# A nanobody on the helical face of RaiA

The nanobody covers a helical surface of the ribosome-associated translation inhibitor RaiA from Aquirufa, where nonpolar side chains lie among charged and polar ones.

Target sequence: MKVQVHAIHFTADRKLVESIQEKLNKLDTFYDRITGGEVFLKVAKSLGKVKEKMLEIKITVPGAVLFVKETAKSFEEALDLALNAIAEQIKRFKSKNNSVKALRAEDLESEEF

Starting nanobody: QVQLQESGGGLVQAGGSLRLSCAASGTDLEIYDLGWYRQAPGKEREFVATISSDGSTNYADSVKGRFTISRDNAKNTVYLQMNSLKPEDTAVYYCAVKRIFTSSWTSKGVYWGQGTQVTVSS

Predicted complex (target, then binder):
């Protein structure tokens, strides 16, 4: 997919930007109807020397925009958390669209947990 | 809450075969990478095989050509077919799952089964 990376008030490292692009491309193999992605990188305020890294992902799919925000000690960790959250949202989005025709059959079985 | 249950272990003679199963509950394995690890008495847990969400596989050199990992997302289950078993394959076998973007099998966010014993007699 096309990915736009926005670093807010800093310059993102090239290897980080490449990793973002590569991992979002992996998301394409999970769901091939993604039309675009935006990633926003922010360094959050913190006490002391350790600053939290904030990462937001906005994913455009047919009929919806999916959004997550994650914070971690590194952008790489926040990226992984955010992409796992997006994968969960995509799975729910796919299931909602597909399950309309099968809802009646599975309603009786939803209590099998 | 991800729960994993291994089955299919047991005692088998060298040259024999076993098929291990690991059934998951509390989640949908579609968004997970799946794996098998083993631990022999007095040794550290070691990698055996992994299968990614896209079906790509990876094997330890010691089991290549003999073991086959597979997944059935509809049954929420991962399998390990073990052929041409050797006494050195004797171990407790653990299934493991991680989210597809979690980068390491040793990090938090990896879930482990309780293990199933495989014993290969000579």
């Amino acid at each position: 997919m096309k990915v736009q990376v926005h670093a807010i008030h800093f310059t993102a490292d090239r290897k980080l930007v490449e990793s973002i692009q590569e991992k979002l491309n992996k998301l394409d193999t999970f769901y091939d109807r993604i039309t675009g992605g935006e990633v926003f990188l922010k360094v959050a305020k913190s006490l002391g020397k350790v600053k939290e890294k904030m990462l937001e992902i906005k994913i455009t799919v047919p009929g919806a925009v999916l959004f997550v925000k994650e914070t971690a000690k590194s952008f790489e960790e926040a990226l992984d958390l955010a992409l796992n959250a997006i994968a969960e949202q995509i799975k729910r989005f796919k299931s909602k669209n597909n399950s309309v025709k099968a809802l009646r059959a599975e309603d009786l079985e939803s209590e099998e947990f | 809450q991800v729960q994993l249950q291994e089955s299919g272990g047991g005692l088998v003679q060298a040259g024999g075969s076993l098929r291990l199963s690991c059934a998951a509950s509390g989640t949908d394995l579609e968004i997970y990478d799946l794996g098998w690890y083993r631990q022999a008495p007095g040794k550290e847990r070691e990698f055996v095989a992994t299968i990614s969400s896209d079906g790509s596989t990876n094997y330890a050199d010691s089991v290549k050509g003999r073991f086959t990992i597979s997944r059935d997302n509809a049954k929420n289950t991962v399998y390990l077919q073990m052929n041409s078993l050797k006494p050195e394959d004797t171990a407790v076998y653990y299934c493991a799952v991680k989210r597809i973007f979690t980068s390491s099998w040793t990090s938090k966010g990896v879930y482990w089964g309780q293990g199933t014993q495989v014993t290969v007699s000579s």

All structures and effects on binding are computed predictions, plausible but unmeasured. Numbering is sequential along each chain and follows no antibody scheme.

## The CDR3 loop

Computationally, the mutant carrying F101V binds far less favorably than the starting design. In the binder's CDR3, Phe101 rests against target Lys23, Lys26, Leu27, Asp80, Leu83 and Asn84, and its backbone hydrogen-bonds to Asn84. With valine, no reliable complex emerges, probably because so short a side chain cannot span this patch.

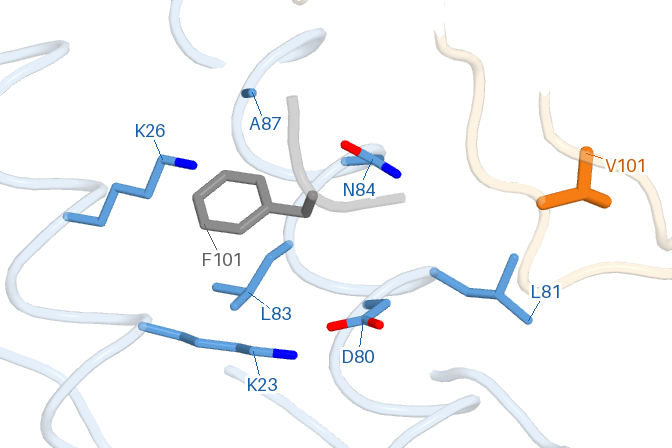
F101V overlaid on the earlier pose near target Lys26, Leu83 and Asn84, with the old side chain gray, the new one orange and target residues blue. Dashes in these pictures mark polar contacts in a single prediction; some don't hold up in repeat predictions, and the text doesn't count them.

Once I31D, F101L and T102I are introduced, the predicted interaction weakens sharply. The binder's CDR1 residue Ile31 originally touches target Phe30, Glu88 and Lys91, while its Thr102 hydrogen-bonds to target Asn84. The mutant has no dependable pose. A new negative charge near Glu88, a lost ring and a lost hydroxyl could each contribute.

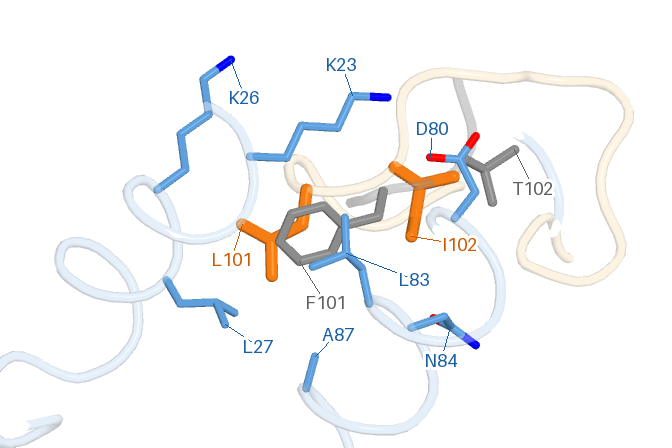
F101L and T102I near target Leu27, Leu83 and Asn84.

## CDR1 and the neighboring CDR3 contacts

Introducing D28W is expected to raise binding. The binder's Asp28 forms a salt bridge with target Lys91, whereas tryptophan lies against both Lys91 and Arg92, plausibly because its broad ring suits their long side chains. Binder Glu30, already paired with target Lys94, now bridges to Lys91 too, so that charge keeps a partner. This mutant becomes the best design so far.

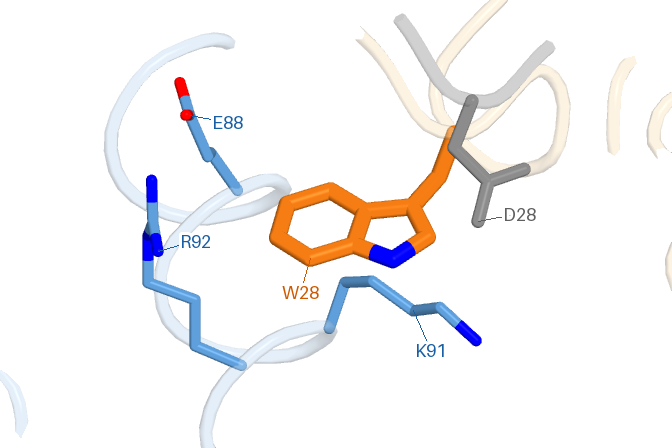
D28W beside target Glu88, Lys91 and Arg92.

What E30R, I31L and F101L do to predicted binding is weaken it greatly. No credible pose remains. Arginine puts a positive charge where binder Glu30 pairs with target lysines, and the ring at 101 is again missing. Either might suffice, and the milder change at 31 cannot be judged separately.

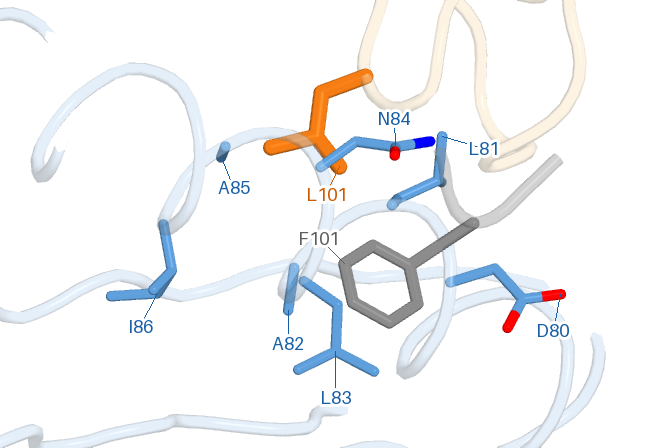
F101L overlaid on the earlier pose near target Asp80, Leu83 and Asn84.

For W28E, I100W and F101L together, modelled binding worsens severely. In the best design so far, Ile100 of CDR3 touches target Phe30 and makes a backbone hydrogen bond to target Lys26. The mutant adds bulk there while removing the rings at 28 and 101, and it cannot be placed with confidence.

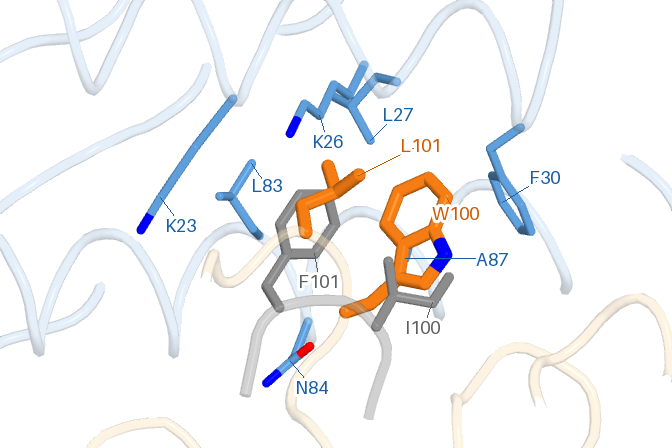
F101L and I100W near target Lys26, Phe30 and Leu83.

Computationally, the binder carrying W28D, I31L and T106P compares unfavorably with the best design so far. Its Asp28 recovers the salt bridge to target Lys91 but gives up Arg92, and its Leu31 adds target Ala87 to the isoleucine's contacts. Position 106 in CDR3 has no lasting contact before or after, yet binder Arg99 and Thr102 lose their hydrogen bonds to target Asn84. Proline may reshape the loop, though losing tryptophan could also explain the decline.

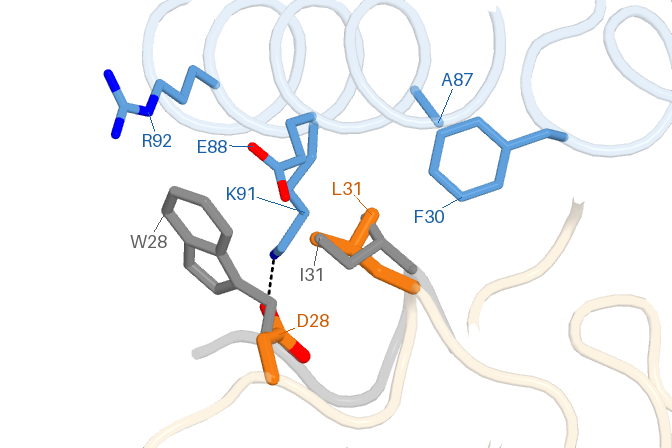
I31L and W28D near target Phe30, Ala87, Lys91 and Arg92.

Once I31L, R99K and G109N are introduced, the predicted interaction strengthens. Binder Leu31 keeps target Phe30 and Glu88 and trades Lys91 for Ala87, a suitably nonpolar neighbor. In CDR3, Lys99 still touches target Asn84 but lacks arginine's hydrogen bond to its backbone, and position 109 remains without steady contact. The bond from binder Ile100 to target Lys26 also disappears. These contacts do not readily explain the gain, and all three edits are carried forward together.

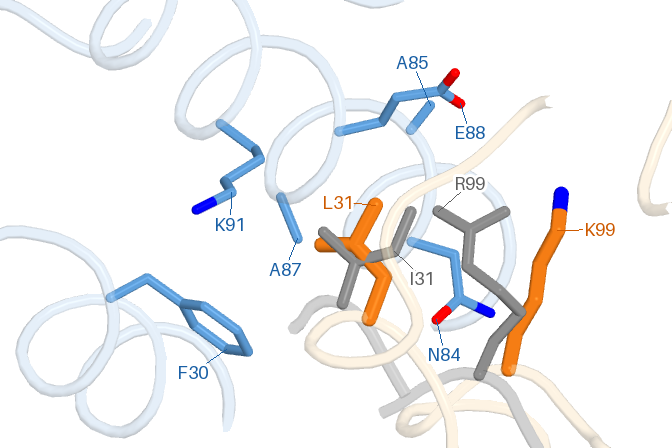
I31L and R99K near target Phe30, Asn84, Ala87 and Glu88.

## CDR2 and the contacting loops

Introducing S52T is expected to leave binding about the same. Neither serine nor threonine at this CDR2 position holds a contact with the target, so the extra methyl group probably matters little. The edit is not kept.

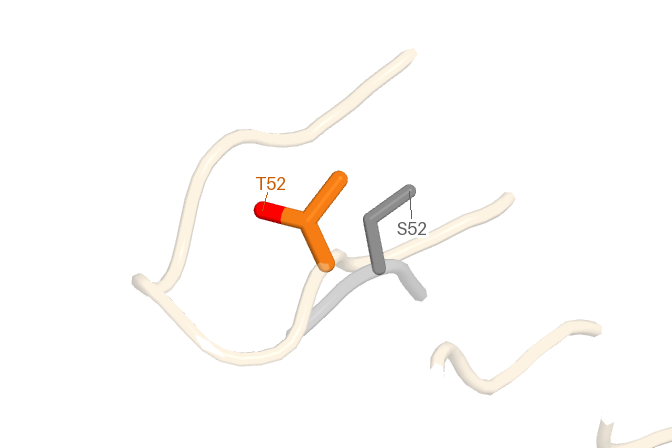
S52T, with no target residue close enough to be drawn.

The predicted effect of W28Q, L31R and F101T is to weaken binding drastically. Polar or charged groups replace the binder side chains that cover target Arg92, Phe30 and Leu83, respectively. No trustworthy pose is found, which fits a loss of nonpolar packing without singling out any edit.

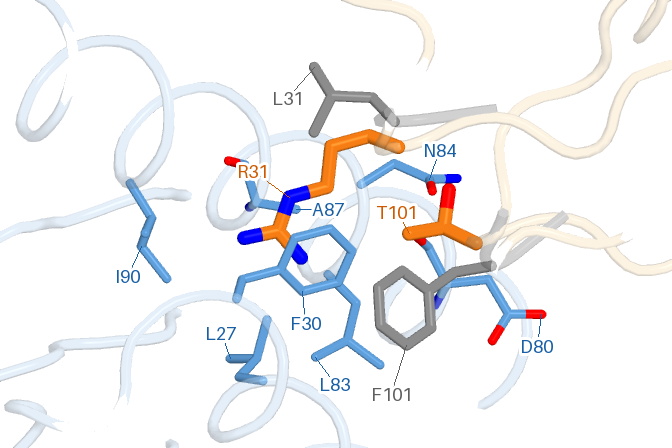
F101T and L31R overlaid on the earlier pose near target Leu27, Phe30 and Leu83.

With D54G, I100M and T106S, modelled binding improves. Binder Met100 keeps the contact with target Phe30 and regains the backbone hydrogen bond to target Lys26, perhaps because an unbranched, flexible side chain lets the loop settle. Positions 54 in CDR2 and 106 in CDR3 make no persistent contact in either form, although indirect effects remain possible. All three edits enter the best design so far.

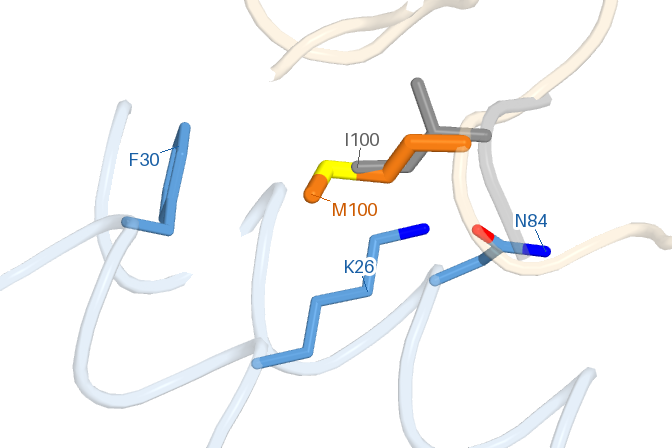
I100M beside target Lys26, Phe30 and Asn84.

Computationally, the mutant carrying L31Y, F101Y and T102Y binds far less favorably than the best design so far, and its placement is uncertain. Tyrosine may crowd the binder's position 31 against target Phe30 and position 102 against target Asn84. At 101 it preserves the ring but brings a hydroxyl to the patch around target Leu27 and Leu83.

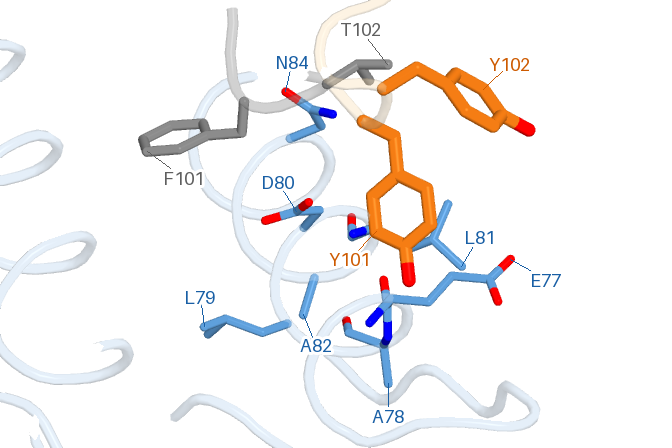
F101Y and T102Y overlaid on the earlier pose near target Asp80, Leu81 and Asn84.

Once E30N, S53T and M100L are introduced, the predicted interaction weakens greatly, leaving no reliable pose. Asparagine lacks the charge with which binder Glu30 pairs with target Lys91 and Lys94. Leucine also puts a branched side chain where Met100 meets target Phe30, while the binder's Ser53, in CDR2, has no stable contact to lose.

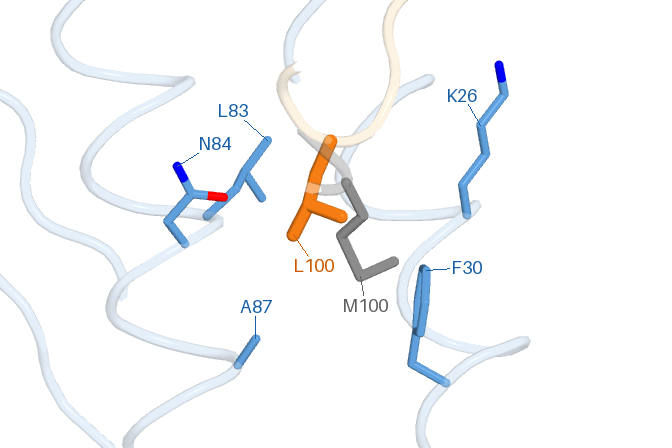
M100L near target Lys26, Phe30 and Leu83.

## Positions 30, 31 and 99

Introducing E30P is expected to lower binding steeply, and no convincing complex forms. Proline cannot make the glutamate's salt bridges to target Lys91 and Lys94. It also constrains the CDR1 backbone, so charge need not be the whole explanation.

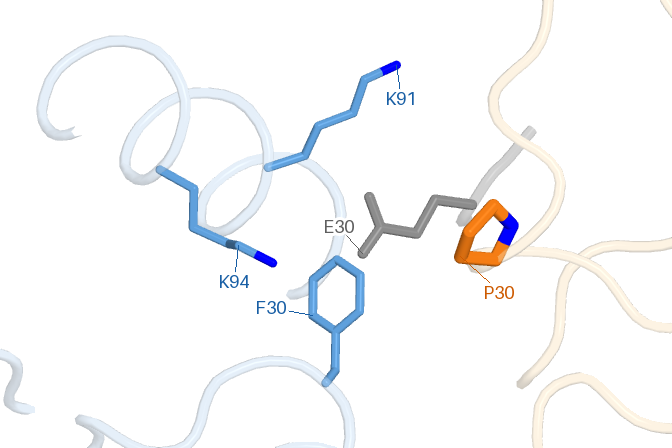
E30P beside target Phe30, Lys91 and Lys94.

What L31P does to computed binding is weaken it severely. Binder Leu31 lies against target Phe30, Ala87 and Glu88, whereas the mutant has no dependable pose. Proline is also nonpolar, but probably lacks the necessary reach or distorts the loop.

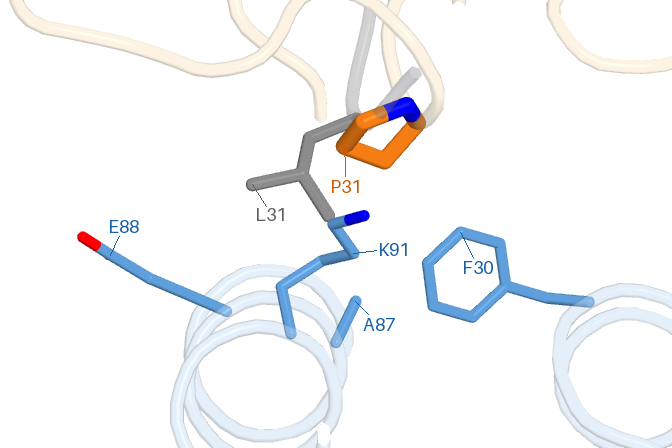
L31P overlaid on the earlier pose near target Phe30, Ala87 and Glu88.

For K99N, predicted binding worsens greatly, and the complex becomes uncertain. Binder Lys99 only rests against target Asn84, which hardly explains so large a loss. Since both arginine and lysine support a pose, length or positive charge may matter here.

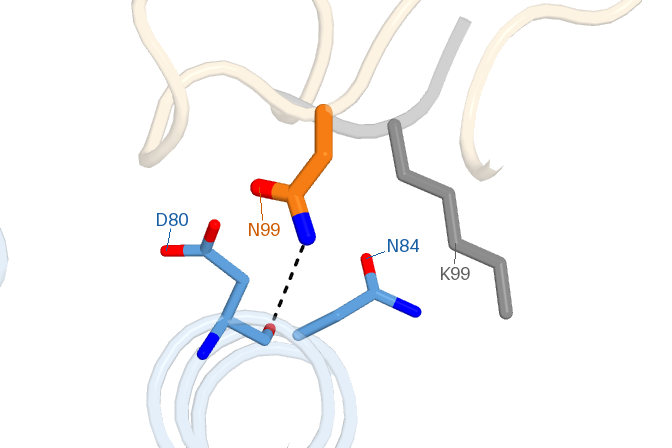
K99N near target Asp80 and Asn84.

Computationally, the binder carrying E30Q, L31F and S53T fares far worse than the best design so far, with no credible pose. Glutamine retains the size of Glu30 but not its charge for the target lysines, and phenylalanine may be too bulky against target Phe30 and Ala87. The CDR2 edit removes no steady contact, though its share cannot be separated.

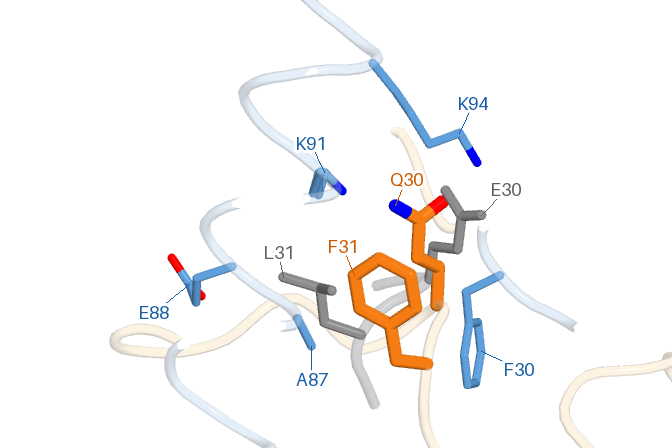
L31F and E30Q near target Phe30, Ala87, Lys91 and Lys94.

## The interface as a whole

The best design overall carries D28W, I31L, D54G, R99K, I100M, T106S and G109N. It is predicted to bind far better than the starting nanobody, with moderate confidence in the modelled interface.

Final nanobody: QVQLQESGGGLVQAGGSLRLSCAASGTWLELYDLGWYRQAPGKEREFVATISSGGSTNYADSVKGRFTISRDNAKNTVYLQMNSLKPEDTAVYYCAVKKMFTSSWSSKNVYWGQGTQVTVSS

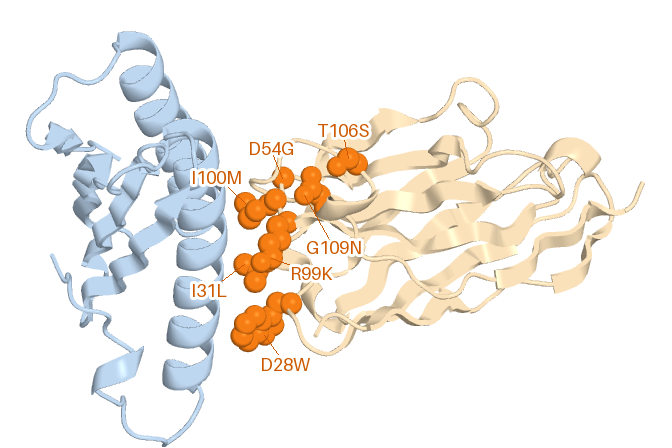
The final complex, with the target pale blue, the binder pale orange and side chains that differ from the start as orange spheres.

The predictions favor a binder that engages RaiA through CDR1 and CDR3. In CDR1, they favor tryptophan at 28 over target Lys91 and Arg92, glutamate at 30 to pair with Lys91 and Lys94, and a medium-sized aliphatic residue at 31 against Phe30. In CDR3, they favor a long basic residue at 99 and a hydrogen-bonding threonine at 102, both by target Asn84, with phenylalanine at 101 over Leu27 and Leu83. Methionine at 100 suits target Phe30, although its benefit is never isolated.

The clearest changes to avoid, each predicted to be damaging alone, are valine at 101, proline at 30 or 31, and asparagine at 99. Every mutant that replaces binder Phe101 or Glu30 fares far worse, but most carry other edits, so the case against those individual replacements is less certain.